Student: What is the target, and where does the binder sit?

Tutor: It is a flavodoxin domain-containing protein from Actinomycetes. The site is an exposed β-strand with helices on either side.

Student: Here is the target sequence: MNSTIVTTSRSPHGNTRKIADVIATELGAQIHAPGPEAATAVAAADLVGFGSGIYWMNFRRSLREFVASLPAGEGKDAFFFATSGFPQPPVLARYMDGMQQALEAKGFRVVGGFHCRGLDTMGPFGLIGGVNKSSPTASDLESAKAFAQHLAS

And here is the starting minibinder, 67 residues long: MELIEIFFDDGSRAEIYPNERGNVAFVFSRNLSRARRRAVARNAMVNPRAAAPAIPGARDRRRRAAR

Here is the predicted structure of the unmutated complex.
């Protein structure tokens, strides 16, 4: 299975990137930021993941715009993942549903999703209110690993 | 880790993996309809242990997921 992950986290310290790294390791996936290289990788993949930290009560705009710009997904399997510092379940459900709907509108078959509570240690919008020295925890990383294993099974 | 399996009469299913920190994962069978995928995802995010009662036609089963 050829797998690709598209994520907006550029920092190896970011909670989203650490989660993406764990998932990528389990799937044997490459990781790309939104852009032309990511679009080429998505076209070649059998399974594609889309993930970002949650800022301003939504996925990062660059990720949402990237998904909207993709050519038809042609039934390709997709998953999505999110990390947030202060999850509120009704709000979380709303923007997770929005990402799922966007992927399905592009013709992907959504096969799963994952949310992890996490700290964005140095994100642009998390600098003041998002510092948490313990995230992602070993338990958070274990959850991401298990999620990836369930996708592959 | 807890596993909540959601079943439907047509043999489609979903798996929900809640944990104690509020992390949630869900995975769908290939034959799960678009509407049911969205309903499962939405309810898993709101309250995973109450998802099946909120979804028409869904039944659930709880068990310990393999590690």
């Amino acid at each position: 299975m050829n797998s690709t992950i598209v994520t907006t986290s550029r920092s190896p310290h970011g909670n989203t990137r650490k989660i993406a790294d764990v998932i990528a390791t389990e799937l044997g996936a490459q990781i790309h930021a939104p852009g032309p290289e990511a679009a080429t990788a998505v076209a070649a993949a059998d399974l594609v993941g889309f993930g970002s930290g949650i800022y301003w009560m939504n996925f990062r705009r660059s990720l949402r715009e990237f998904v909207a710009s993709l050519p038809a997904g042609e039934g390709k399997d997709a998953f999505f993942f999110a990390t947030s510092g202060f999850p509120q379940p009704p709000v979380l459900a709303r923007y997770m549903d929005g990402m799922q709907q966007a992927l399905e509108a592009k013709g992907f078959r959504v096969v799963g999703g994952f949310h992890c509570r996490g700290l964005d240690t140095m994100g642009p919008f998390g600098l003041i209110g998002g510092v948490n020295k313990s995230s992602p925890t070993a338990s958070d990383l274990e959850s991401a690993k298990a999620f990836a294993q369930h996708l592959a099974s | 880790m807890e596993l909540i399996e959601i079943f439907f009469d047509d043999g489609s299913r979903a798996e929900i993996y809640p944990n104690e920190r509020g992390n949630v994962a869900f995975v769908f069978s290939r034959n799960l309809s678009r509407a049911r995928r969205r309903a499962v995802a939405r309810n898993a995010m709101v309250n995973p242990r109450a998802a099946a009662p909120a979804i028409p036609g869904a039944r659930d089963r709880r068990r310990r997921a393999a590690r």

How should I read the comparisons?

Tutor: All structures and outcomes here are computed predictions, not measurements. Each variant makes a swap in the incumbent, the best binder design so far, and is compared with it.

Student: After V46S, how does the binder compare with the starting design?

Tutor: It is predicted to bind worse. Val46, on the binder's helix, grazes the target's Pro89 and Ala93. Serine brushes only Ala93, and its small polar side chain probably suits this nonpolar spot less well.

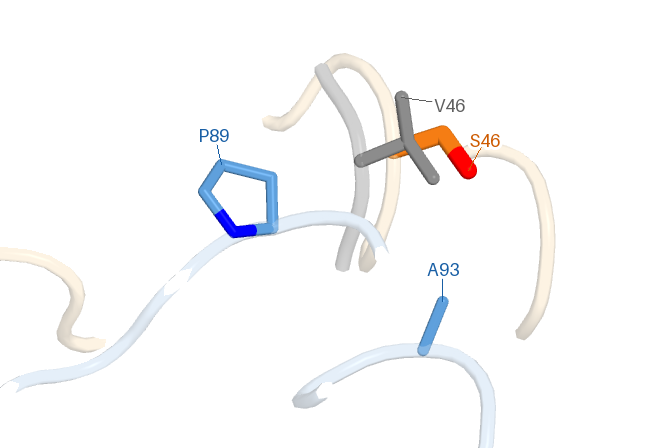
V46S, with the old side chain gray, the new one orange, and target residues Pro89 and Ala93 blue. Throughout, dashed lines are the polar contacts of just the one model drawn; the text follows the consensus of the predictions, so the two can differ.

Student: Does R37L bind more or less avidly than the incumbent?

Tutor: Far less avidly, by prediction. The binder's helical Arg37 forms a salt bridge with target Glu104 and hydrogen-bonds to the backbone of target Val110. Leucine rests against target Gln100, but its hydrocarbon side chain can replace neither polar link.

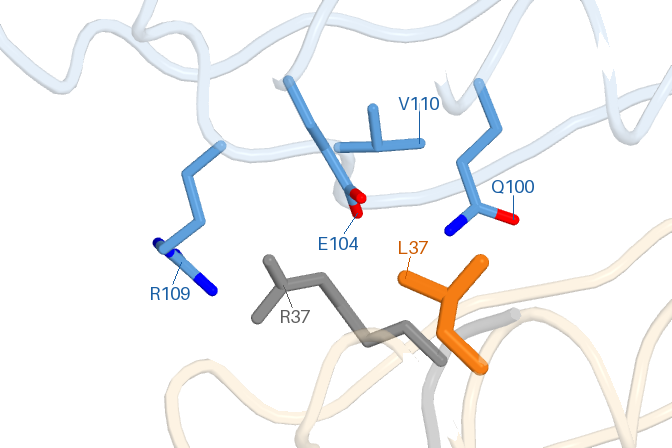
R37L beside target Gln100, Glu104, Arg109 and Val110.

Student: Is V46I affinity-enhancing, affinity-reducing or neutral?

Tutor: Neutral, as modelled. Isoleucine sits more snugly against target Ala93, without evident benefit. Either branched nonpolar side chain seems adequate, and valine stays.

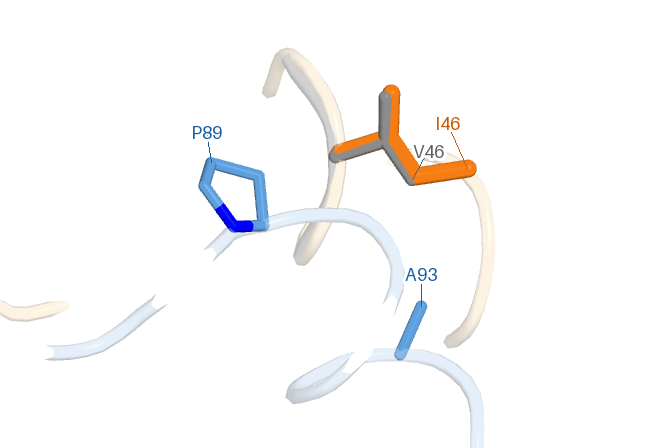
V46I beside target Pro89 and Ala93.

Student: Is the F26Y version a better binder?

Tutor: No, they are predicted to be on par. This position lies in the binder strand that pairs with the target's. Tyrosine keeps the backbone hydrogen bond to target Gly113 and still covers Gly112 and Gly113, which may be why losing contact with target Phe80 is tolerated.

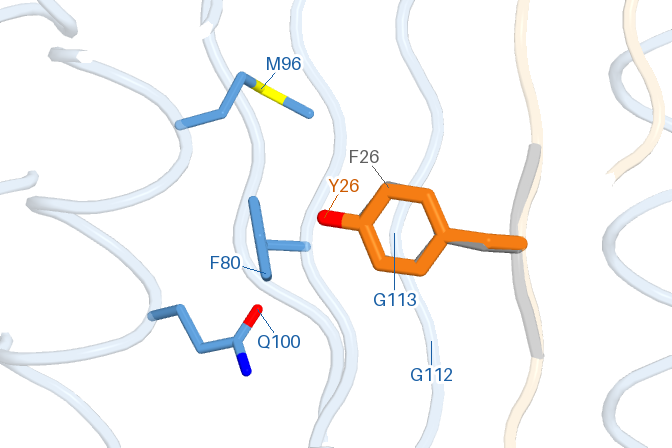
F26Y with target Phe80, Gly112 and Gly113.

Student: How does binding compare after R37W?

Tutor: It is predicted to be much worse. Tryptophan reaches the target's Phe80 and hydrogen-bonds to its Gln100, but gives up arginine's links to Glu104 and Val110. The binder's Phe26 also loses some packing. Added bulk apparently cannot make up for this.

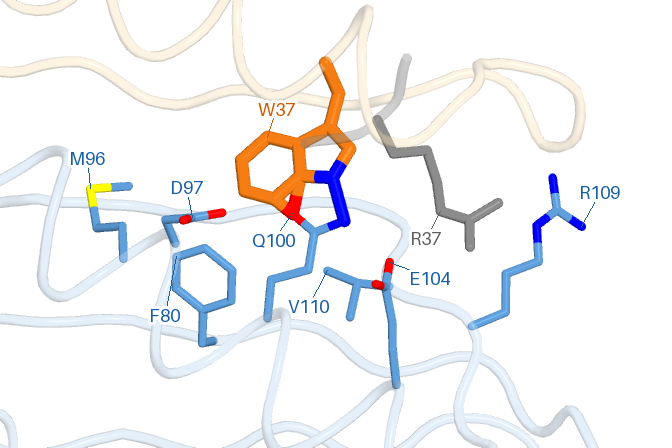
R37W among target Phe80, Gln100, Glu104 and Val110.

Student: Does F28L bind more or less avidly?

Tutor: About equally, in the prediction. On the binder's pairing strand, leucine keeps phenylalanine's contacts with target Val110 and Val111, including the backbone hydrogen bond, while losing target Gly112. A smaller hydrophobic group seems sufficient in this design, but the incumbent stands.

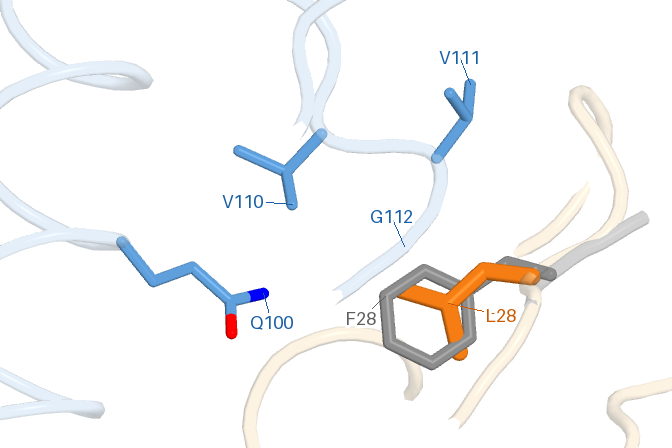
F28L beside target Val110, Val111 and Gly112.

Student: How would you classify A41L?

Tutor: As affinity-enhancing in the model, so it becomes the incumbent. Ala41, on the binder's helix, only skims target Gln100. Leucine extends to the target's Phe80, Met96, Asp97 and Gln100, and the binder's Phe26 now meets Met96 too. The larger side chain probably fills a partly hydrophobic gap.

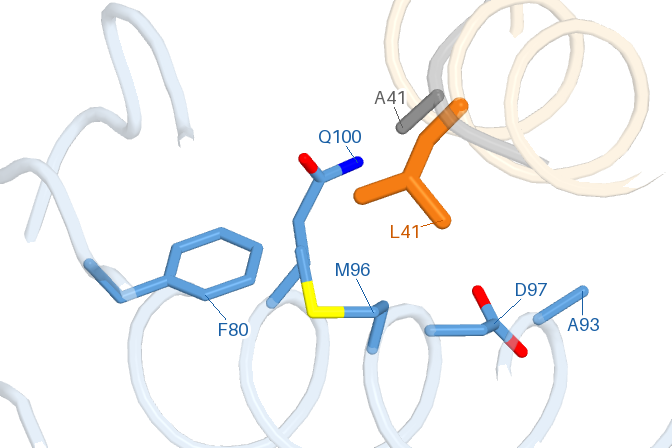
A41L among target Phe80, Met96, Asp97 and Gln100.

Student: With Leu41 carried forward, does R67Q make a better binder?

Tutor: No, expected binding is about the same. Arg67, the binder's last residue, hydrogen-bonds to target His150, whereas glutamine finds no lasting partner. A bond from a potentially mobile chain end may be worth little.

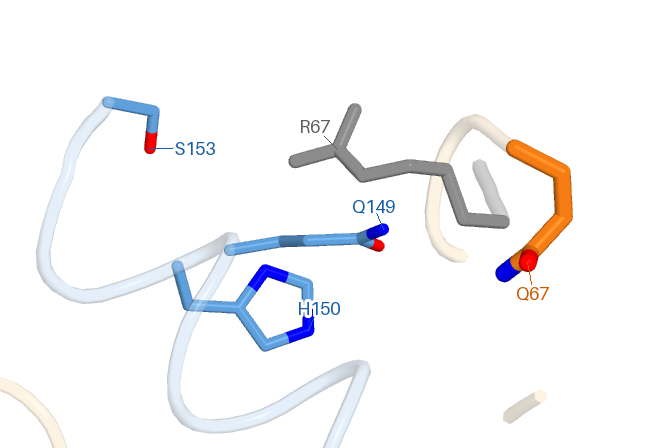
R67Q near target Gln149, His150 and Ser153.

Student: How does R37Y compare with the incumbent?

Tutor: Its computed binding is far worse. Tyrosine lies against the target's Gln100, Glu104 and Val110 and even hydrogen-bonds to Glu104, yet the salt bridge and the bond to Val110's backbone are gone. Leucine, tryptophan and tyrosine all lack arginine's positive charge, which suggests a shared cause.

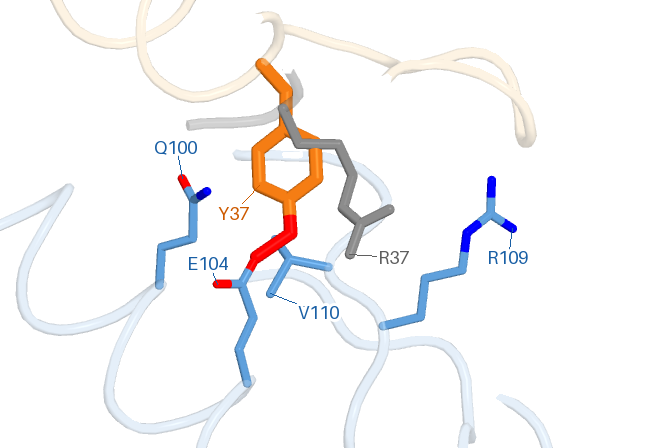
R37Y beside target Gln100, Glu104 and Val110.

Student: Is binding more or less avid with R34Y?

Tutor: Much the same, as predicted. On the binder's helix, tyrosine leans on target Glu104 just as Arg34 does. This arginine has no salt bridge in the incumbent, which may make it easier to replace than Arg37. The swap is not kept.

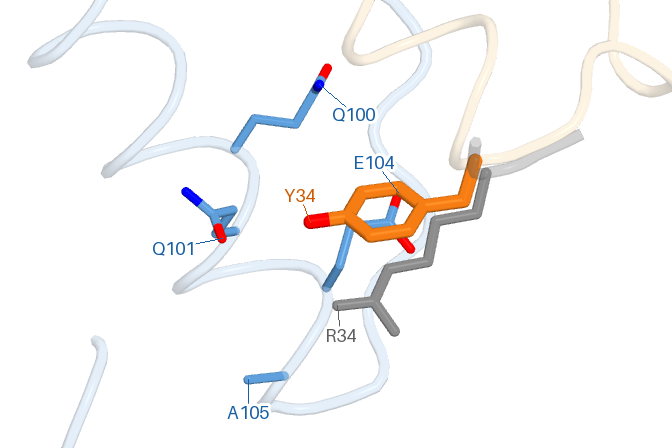
R34Y near target Gln101, Glu104 and Ala105.

Student: Does V27F enhance affinity, reduce it or leave it alone?

Tutor: It enhances predicted affinity and joins Leu41 in the incumbent. Val27, on the binder's pairing strand, contacts only target Phe147 at this stage. Phenylalanine also reaches His150 and Leu151 on the same target helix, so its broad ring plausibly buries more of this largely nonpolar surface.

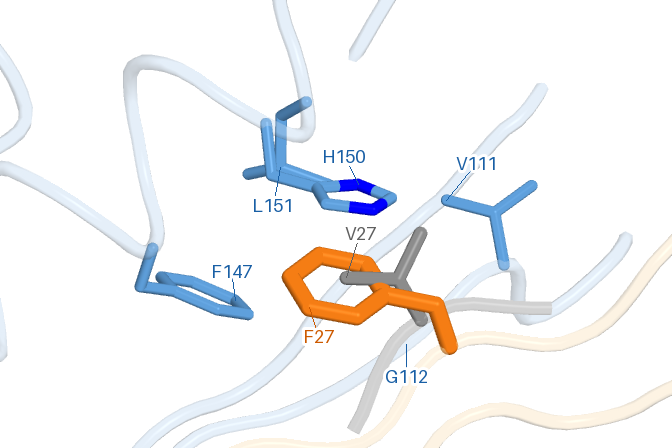
V27F with target Phe147, His150 and Leu151.

Student: On this new incumbent, is R67Q an improvement?

Tutor: No, the two are modelled as binding alike. Here neither arginine nor glutamine at the binder's tail holds a stable contact with the target, so there appears to be little to gain or lose.

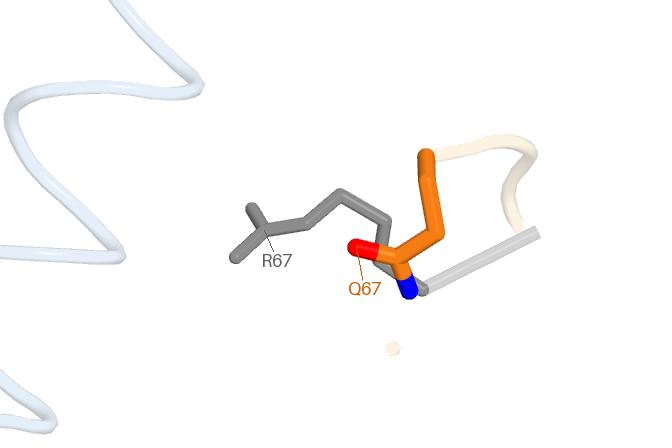
R67Q, with the old binder laid onto the new pose and no target residue close enough to draw.

Student: What happens to binding after G22Y?

Tutor: It is predicted to weaken. Gly22, at the start of the binder's pairing strand, has no persistent target contact. Tyrosine gains the target's Pro87 and Pro89 and a backbone hydrogen bond to its His115. However, binder Arg21 loses packing against target Thr137 and Asp140, and binder Ala25 against target Phe147. Fitting the ring may unsettle its neighbours.

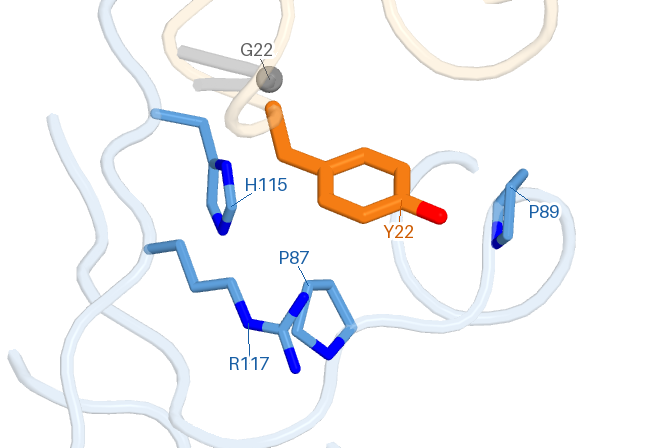
G22Y near target Pro87, Pro89, His115 and Arg117.

Student: With Leu41 and Phe27 present, does F28L bind more or less avidly?

Tutor: Less avidly, according to the prediction. The binder's Phe28 now touches target Gln100, Val110 and Val111. Leucine retains the backbone bond but nestles only against Val110, and binder Leu41 loses target Phe80. The same swap is neutral in the starting design, so the ring's value seems to depend on its surroundings.

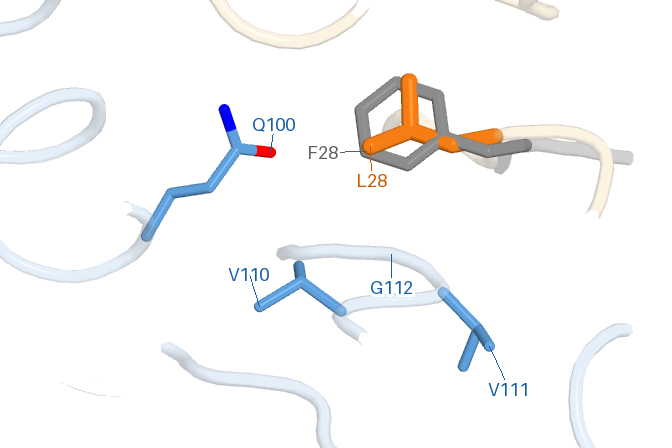
F28L beside target Gln100, Val110 and Val111.

Student: Which class does R42Y fall into?

Tutor: Affinity-reducing, as computed. Arg42, on the binder's helix, forms a salt bridge with target Asp97. Tyrosine lies against the target's Ala93 and Asp97 but offers no opposite charge, which probably accounts for the decline.

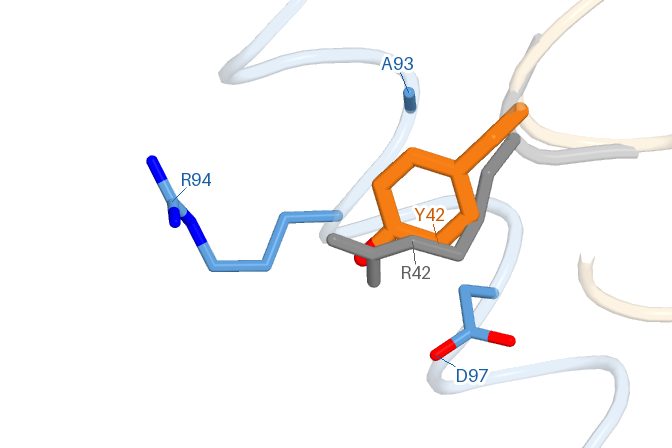
R42Y near target Ala93, Arg94 and Asp97.

Student: Is the G22E version a better binder?

Tutor: No, it is predicted to be a poorer one. Glutamate merely grazes the target's His115 and Arg117, forming no salt bridge, while the binder's helix loses some packing against target Asp97 and Glu104. Since tyrosine also does worse, glycine's small size or backbone freedom may matter here.

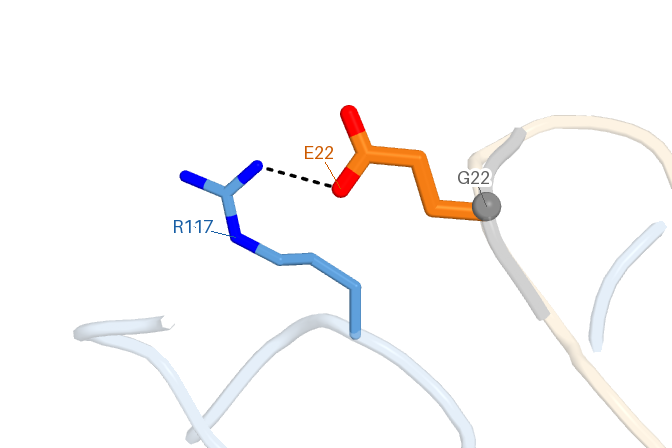
G22E beside target Arg117.

Student: How does the binder fare with F28P?

Tutor: Its modelled binding is worse. Proline touches target Val111 but lacks the amide hydrogen a strand residue normally donates, and the backbone bond to Val111 disappears. So do phenylalanine's contacts with target Gln100 and Val110. Binder Ala25 and Phe26 lose packing too, suggesting a disturbance along the strand.

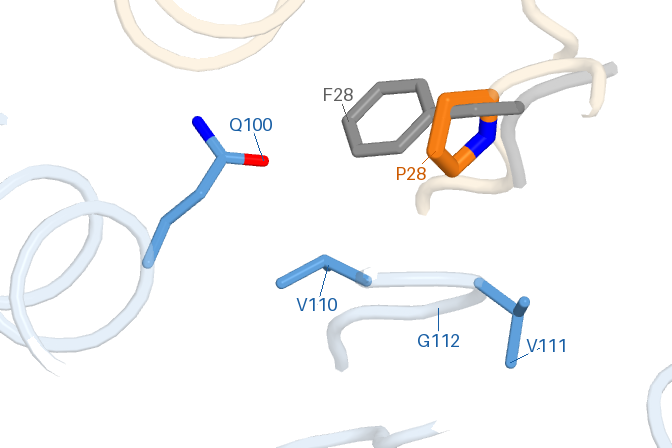
F28P beside target Gln100, Val110 and Val111.

Student: Does A65V bind more or less avidly?

Tutor: More avidly, by prediction, and it becomes the incumbent. Position 65 lies in the binder's last strand, where neither alanine nor valine steadily touches the target. Elsewhere, binder Arg34 loses a salt bridge with target Glu104. The contacts do not explain the gain.

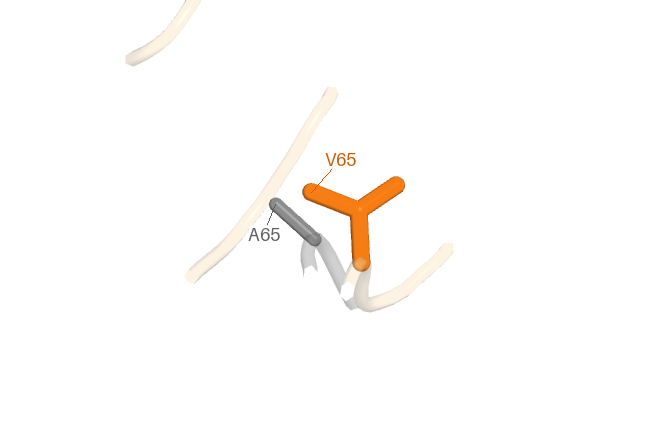
A65V, with no target residue close enough to draw.

Student: Is A51V enhancing, reducing or neutral?

Tutor: Neutral for predicted affinity, so alanine stays. This binder loop position makes no lasting target contact with either side chain. Elsewhere, binder Ser29 gains a backbone hydrogen bond to target Arg109, while binder Arg37 comes near that same positive residue, with no clear net effect.

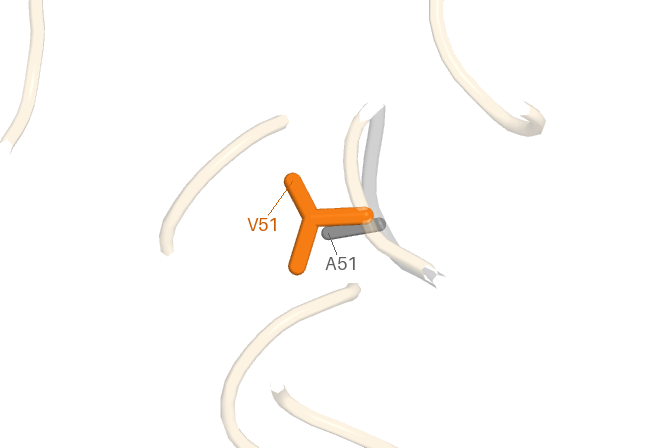
A51V, with no target residue near enough to show.

Student: Which design is best overall?

Tutor: The one carrying V27F+A41L+A65V, which is predicted to bind far better than the start and has a confidently modelled interface.

Its sequence is: MELIEIFFDDGSRAEIYPNERGNVAFFFSRNLSRARRRAVLRNAMVNPRAAAPAIPGARDRRRRVAR

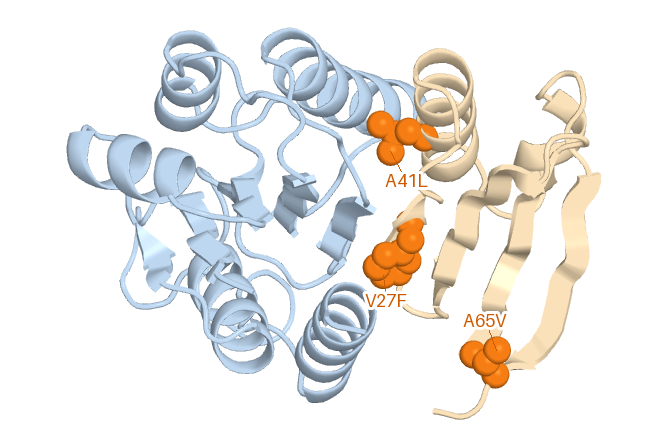
The whole final complex, with the target pale blue, the binder pale orange, and side chains that differ from the start as orange spheres.

Student: What does this target want from a binder?

Tutor: The predictions favor a strand whose Val24, Phe26 and Phe28 pair backbone to backbone with the target's His115, Gly113 and Val111. Aromatic side chains suit it: phenylalanine or tyrosine at 26, phenylalanine at 27 against target Phe147, His150 and Leu151, and phenylalanine at 28. Just before this stretch, binder Arg21 and Asn23 make polar links to target Asp140, though no swap tests them.

On the binder's helix, they favor leucine at 41 beside target Met96, valine or isoleucine at 46, and arginines at 37 and 42 facing target Glu104 and Asp97. Valine at 65 is also favored, for reasons that remain unclear.

Above all, they argue against trading the binder's Arg37 for a hydrophobic or aromatic residue. They also disfavor tyrosine at 42, serine at 46, tyrosine or glutamate in place of Gly22, and proline at 28, as well as leucine there once Leu41 and Phe27 are present. Extra bulk appears to help where it fills open space while preserving the salt bridges and the strand pairing.